# Fitting a minibinder to a methyltransferase surface

Target methyltransferase: MSLRILGGRAKGRPLKVPESARPSGARIRKSLFDLLQSRRPPEGSRPVVFVDLHGGSGAIGLEAASRGYRVTMVEKEGRSVKALEQNARDLDLWREVRILKGDAGALIGRLEQADIVFSDPPYEQDIPLLTEQILGSTLLAPGGMLIAQHDKRVSPPDVPGFERETRHYGSNSLSIYTAASLEPA

Starting minibinder, 65 residues: MLKNYEFLYELEKKYKDSEKFLEIFKKKANEMFPDIQFVNNAGPAVLSKEEFIKLFKEVEKEFLK

Predicted structure:
Amino acid sequence: MSLRILGGRAKGRPLKVPESARPSGARIRKSLFDLLQSRRPPEGSRPVVFVDLHGGSGAIGLEAASRGYRVTMVEKEGRSVKALEQNARDLDLWREVRILKGDAGALIGRLEQADIVFSDPPYEQDIPLLTEQILGSTLLAPGGMLIAQHDKRVSPPDVPGFERETRHYGSNSLSIYTAASLEPA
Amino acid sequence: MLKNYEFLYELEKKYKDSEKFLEIFKKKANEMFPDIQFVNNAGPAVLSKEEFIKLFKEVEKEFLK
Repeated sequence: MSLRILGGRAKGRPLKVPESARPSGARIRKSLFDLLQSRRPPEGSRPVVFVDLHGGSGAIGLEAASRGYRVTMVEKEGRSVKALEQNARDLDLWREVRILKGDAGALIGRLEQADIVFSDPPYEQDIPLLTEQILGSTLLAPGGMLIAQHDKRVSPPDVPGFERETRHYGSNSLSIYTAASLEPA
Repeated sequence: MLKNYEFLYELEKKYKDSEKFLEIFKKKANEMFPDIQFVNNAGPAVLSKEEFIKLFKEVEKEFLK
């Protein structure tokens, strides 16, 4: 089954997802990118850096690239990397995106500082520890946000120094972390 | 500490349309930094300024033979 790119220069073009992969639903992808367009649009005087730590077949990272974000994707599983490469080539995004094969946690200390970090690890029990690791590192640029997709039954951590907003989309949720304000508006 | 990523991206653009250059770049990146597995030309996203410049010089040297 294929998904379609929802916006940007590849809008309407198919993205192939292996049968064994867990596909992102169109509603959660649309809601994510509507939120990003509102809060951190790709247009501006400098590139907006988007890191997808769990690229899969590219449903999130290639959508971001289509919309004009500067995208780096990390994927550990070799078959997923092959699918990601094929999709990036088929969408004419291969030369626009940066793709690394490896463990997200191992690469946090080397990756380009990012305005937006997306996390969707394959094992739900990893979400609290990885979330704390990302927020405790320098990966997020000042004013940046971490967006973690997780099963609604997973309790996302509260992390000192960060505000969390969680939104529910059926059986899945998005938890959005931004640095806590020291002054009320 | 913030990295100067824009310099690295601008340097990469010099040959970005050459398939030959990109193939040499990927090959050398994986040889020089074997603990990082580059799927494509991801150097600016993951290498320090010094590492990227060293890599770029080696790739350019081979490309221009």

The site centred on a target strand running from R98 to K101, with W94 and R95 on one flank and R70, R110 and E112 also bordering it. The binder laid a long loop, including Q37 to V46, along this strand, while its helices reached the surrounding charged residues.

Nothing was measured in the laboratory: all structures and effects on binding are a model's predictions. Each step mutated the working design, meaning the best binder found up to that point, and was compared with it.

## The strand edge and the first helix

The first step was N40W. Binder N40, in the long loop, rested against target W94 and I99 and hydrogen-bonded to the backbone of W94, V97 and I99. The mutant underperformed in silico and was dropped. Tryptophan touched the same residues, but its side chain bonded only to the W94 backbone, and binder E19 switched its salt bridge from target R95 to R89. Asparagine's compact amide probably matched the exposed backbone better than a bulky ring could.

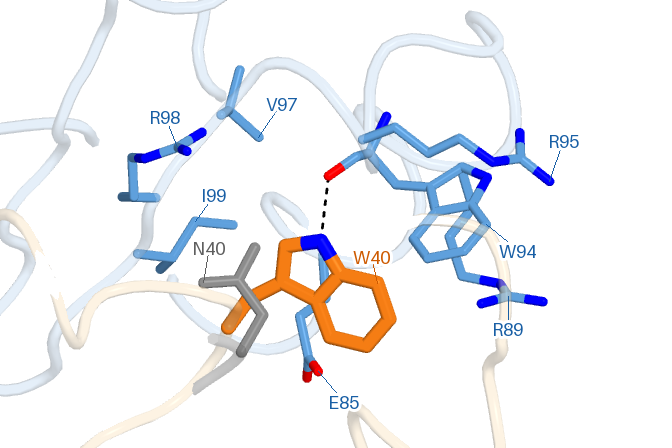
N40W near target W94, V97 and I99, with the old side chain gray, the new one orange and target residues blue. These views use one predicted model apiece and draw its polar contacts as dashes; a bond that most other predictions lack is treated as absent in the text.

Next came Y5K, in the first helix, where the tyrosine lay against target E112. By the model, this variant was more likely to bind, and it became the working design. Lysine also lay against E112, with no new salt bridge, so the contacts did not explain the gain. A positive charge near the glutamate may have helped.

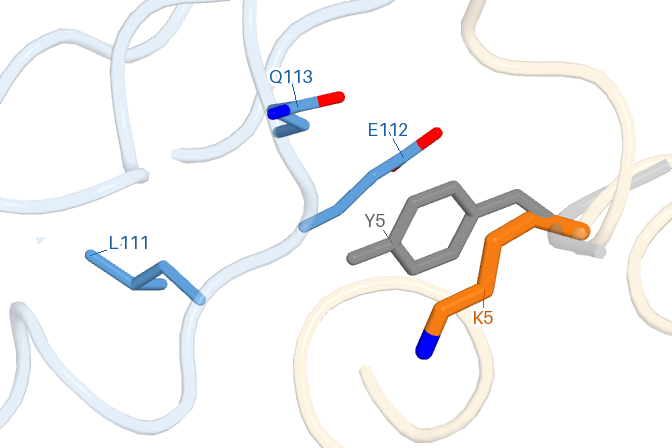
Y5K beside target L111, E112 and Q113.

## The charged rim and the long loop

Y9H+I36E changed two regions. Binder Y9, in the first helix, contacted target R70, R98 and E112 and hydrogen-bonded to E112, while loop residue I36 leaned on target R110. The pair underperformed badly in silico. Histidine hydrogen-bonded to R98 and E112, and the new glutamate formed a salt bridge with R110, but binder E51 lost its own bridge to that arginine. Either the smaller ring or the exchange of partners could have been costly.

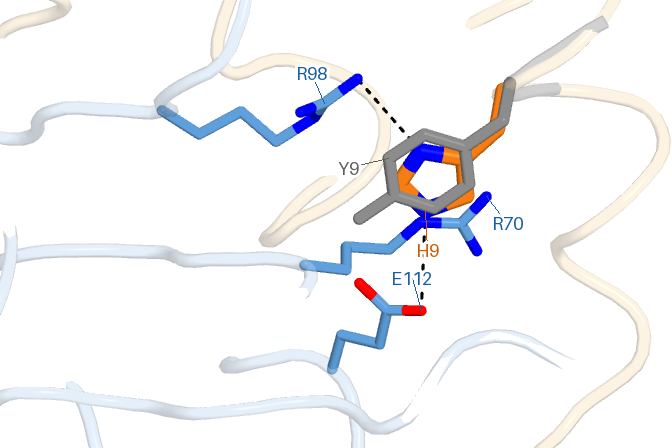
Y9H among target R70, R98 and E112.

In K16W+V39L, the original lysine made a backbone hydrogen bond to target R95. The valine sat among target V81, W94, I99, L100 and K101, pairing its backbone with I99. The model judged the mutant less likely to bind. Tryptophan settled against W94 and R95 without the hydrogen bond, and leucine kept the backbone pairing but lost touch with W94. Extra hydrophobic bulk apparently offered no net benefit, though neither mutation was tested alone.

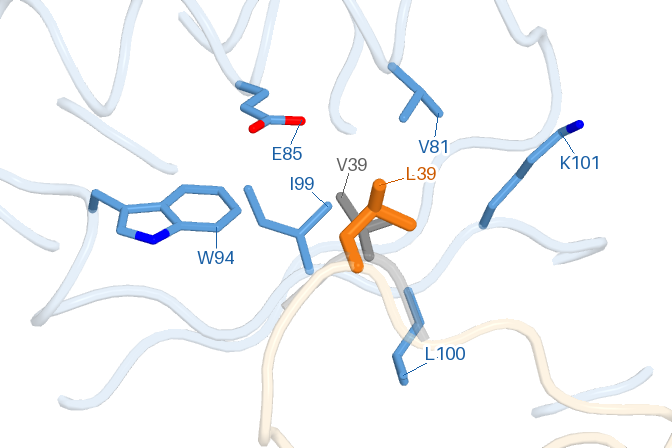
V39L with target V81, W94 and I99 to K101.

E12P+D35P replaced a first-helix glutamate that formed a salt bridge with target R98 and a loop aspartate that only grazed target R110. Binding became far less likely, by the model. Neither proline held a steady contact, and binder E6 and Y9 both lost hold of target R70. Proline lacks a backbone amide hydrogen and restricts the chain, so it may have distorted the helix, the loop or both.

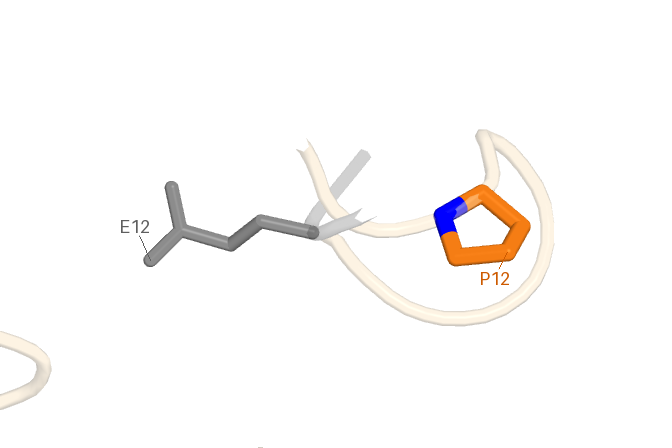
E12P, with the old binder laid onto the new pose and no target residue close enough to draw.

Y9D+A45S altered the tyrosine lying across target R70, R98 and E112, along with a loop alanine that touched target T72 and R98 and paired its backbone with E112. In silico, this variant underperformed by a wide margin. Aspartate formed salt bridges with both arginines and serine hydrogen-bonded to T72, while binder E6 lost its bridge to R70. The new polar contacts may not have repaid the loss of aromatic packing and the cost of shedding water.

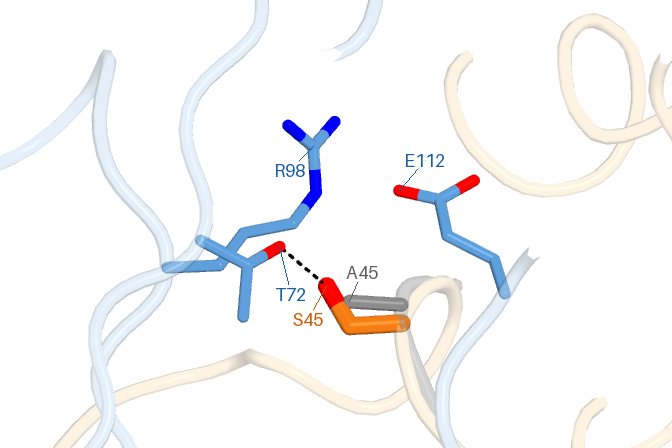
A45S beside target T72, R98 and E112.

The next step was D17A+E51N. Binder D17, in the short loop after the first helix, skimmed target R95, and E51, in the third helix, formed a salt bridge with target R110. The model rated the result much less likely to bind, so the working design still carried only Y5K. Alanine made no steady contact, and asparagine merely brushed target G109 and R110. Losing the charge pair was a plausible cause, although the first helix also lost contacts.

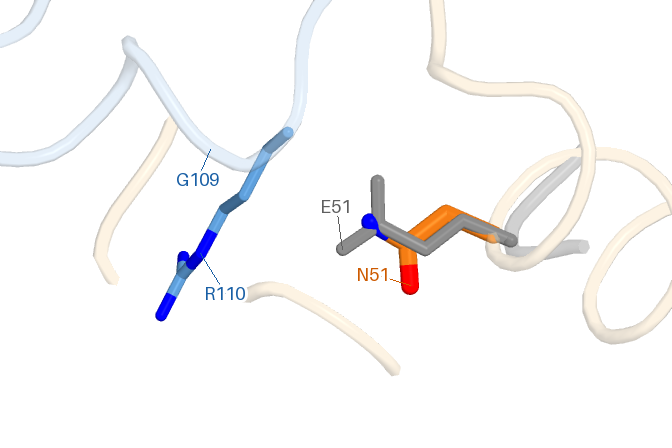
E51N near target G109 and R110, with the old binder laid onto the new pose.

## The flank around target R95

K16R+L22Q changed two neighbours of target R95: binder K16 reached it through a backbone hydrogen bond, and L22 pressed against it from the second helix. This pair outperformed the working design in silico, and both mutations were carried forward with Y5K. Arginine lay along R95 and formed a salt bridge with target E96, whereas glutamine made only glancing contact with R95. The new bridge may have outweighed two apparent costs: binder R16 approached the like charge of target R98, and binder E12 lost its bridge to R98. The share owed to each mutation remained unknown.

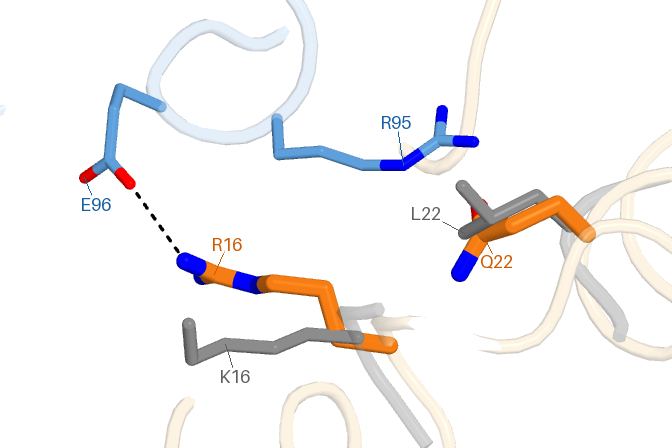
K16R+L22Q beside target R95 and E96.

## The strand face and its periphery

A42E replaced a small residue of the long loop that rested on target R98 and L100. The mutant was far less likely to bind, by the model. Glutamate touched R98, I99 and L100 but formed no salt bridge, and binder F38, N40 and A45 each lost packing against the strand. A longer, charged side chain probably disturbed the close fit of the loop.

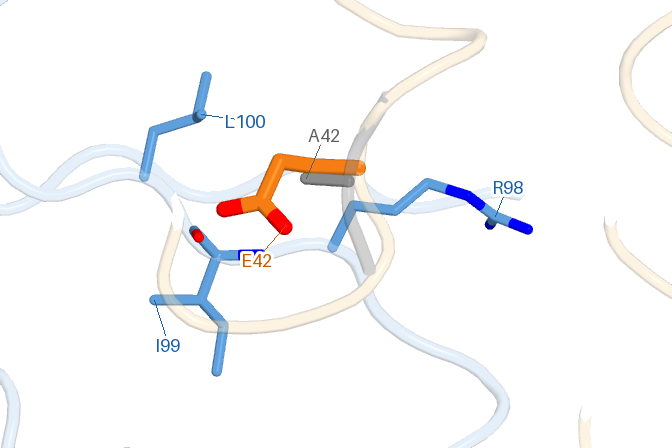
A42E against target R98, I99 and L100.

A42K+A45F changed that alanine together with the one facing target T72, R98 and E112. The combination underperformed severely in silico. The model could not place the binder reliably, so no new contacts could be read. Crowding was a reasonable guess, since both replacements were much larger than alanine.

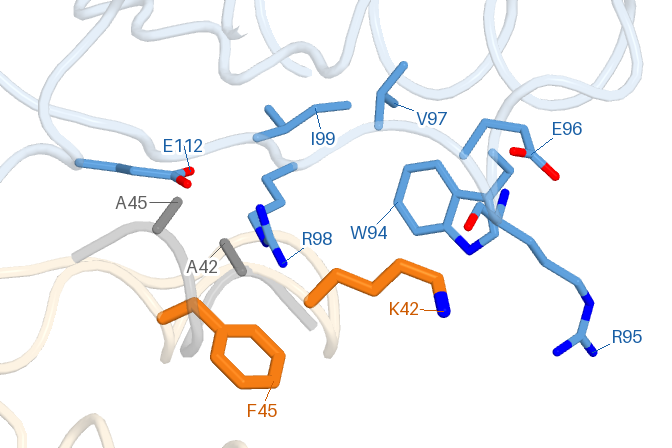
A42K+A45F with target W94 to I99 and E112.

S18D concerned a short-loop serine with no lasting target contact. The variant performed about as well as the working design in silico and was not retained. Aspartate found no partner either, which suggested that this position contributed little directly to the interface.

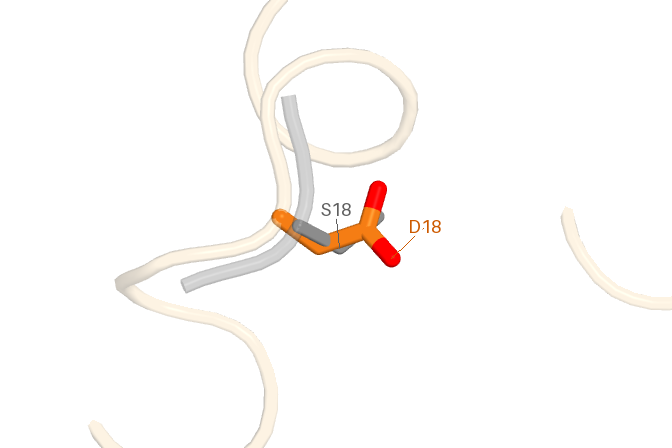
S18D, with no target residue near enough to be shown.

## The patch around target R70 and E112

In Y9Q+I36Q, the tyrosine being replaced lay against target R70, R98 and E112, by now hydrogen-bonding to both R98 and E112. The isoleucine contacted target R110. The model made binding much less likely for this pair. Binder Q9 only grazed target P47, Q36 shifted to target L100, and binder E6 lost its bridge to R70. The first helix seemed to have lost its seat, although the loop mutation could also have contributed.

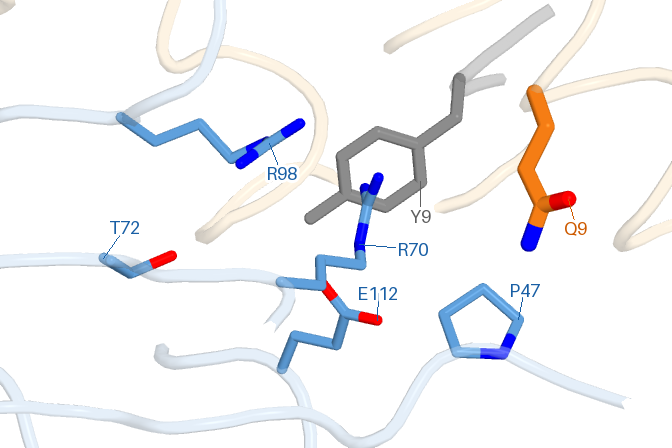
Y9Q with target P47, R70, R98 and E112.

Y9F removed only the hydroxyl from the same tyrosine, the group suited to its hydrogen bonds with target R98 and E112. The mutant underperformed in silico. Phenylalanine preserved the packing against R70, R98 and E112 but made neither bond. Because this mutation stood alone, it gave the clearest evidence that the hydroxyl added something the ring could not supply.

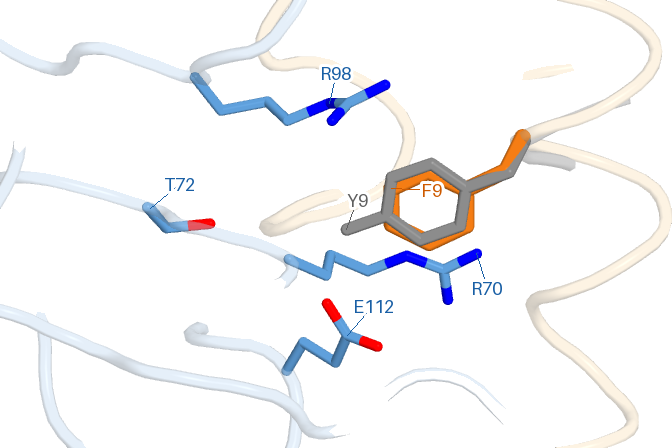
Y9F among target R70, T72, R98 and E112.

## The long loop along the strand

Q37D+N40G altered a glutamine that touched target K101 and paired with its backbone, plus the asparagine bonded to the backbone of target W94, V97 and I99. This variant was far less likely to bind, by the model. Aspartate kept the K101 contacts, but glycine scarcely reached W94 and I99, and binder R16 and E19 lost their salt bridges. Together with N40W, the result pointed to the missing asparagine amide, without excluding an effect of Q37D.

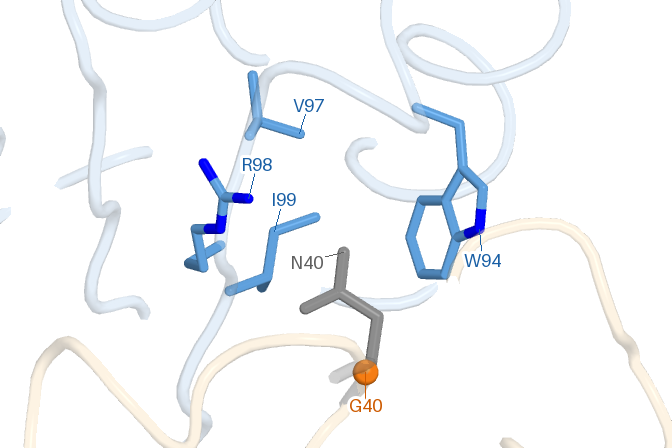
N40G beside target W94, V97, R98 and I99.

F38W+A45W replaced a phenylalanine resting on target L100 and the alanine next to target T72, R98 and E112. In silico, the pair underperformed heavily and was discarded. The predicted placement was too uncertain to assign contacts. Every replacement of binder A45 had fared poorly, consistent with limited room there, but each had come with a second mutation.

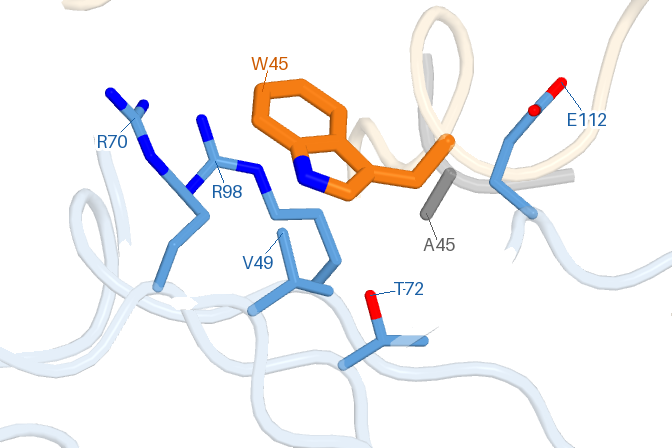
A45W with target V49, R70, T72, R98 and E112.

## The whole interface

The best design was Y5K+K16R+L22Q. By the model, it was far more likely to bind than the starting minibinder, and its interface was predicted with confidence.

Final sequence: MLKNKEFLYELEKKYRDSEKFQEIFKKKANEMFPDIQFVNNAGPAVLSKEEFIKLFKEVEKEFLK

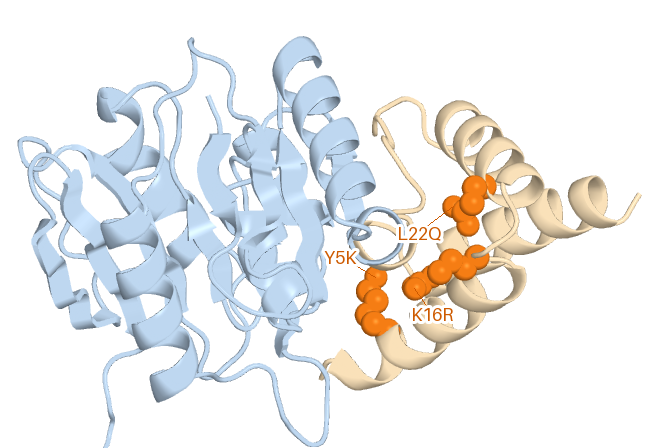
The final complex, with the target pale blue, the binder pale orange and the side chains that differ from the start as orange spheres.

The predictions favored a binder loop fitted closely to the target strand. Binder Q37 and V39 supplied backbone pairing, N40 an amide for the exposed target backbone, and F38 and V46 hydrophobic cover for target L100. A small side chain was preferred at binder position 42, and probably at 45. At position 9 the model favored tyrosine, with both its ring and its hydroxyl.

Around this core, the predictions favored complementary charges: binder K5 near target E112, binder R16 (introduced with Q22) near target E96, and binder E6, E19 and E51 facing target R70, R95 and R110, respectively. They argued against extra bulk in the long loop, the paired prolines at positions 12 and 35, and new salt bridges gained at the expense of established packing.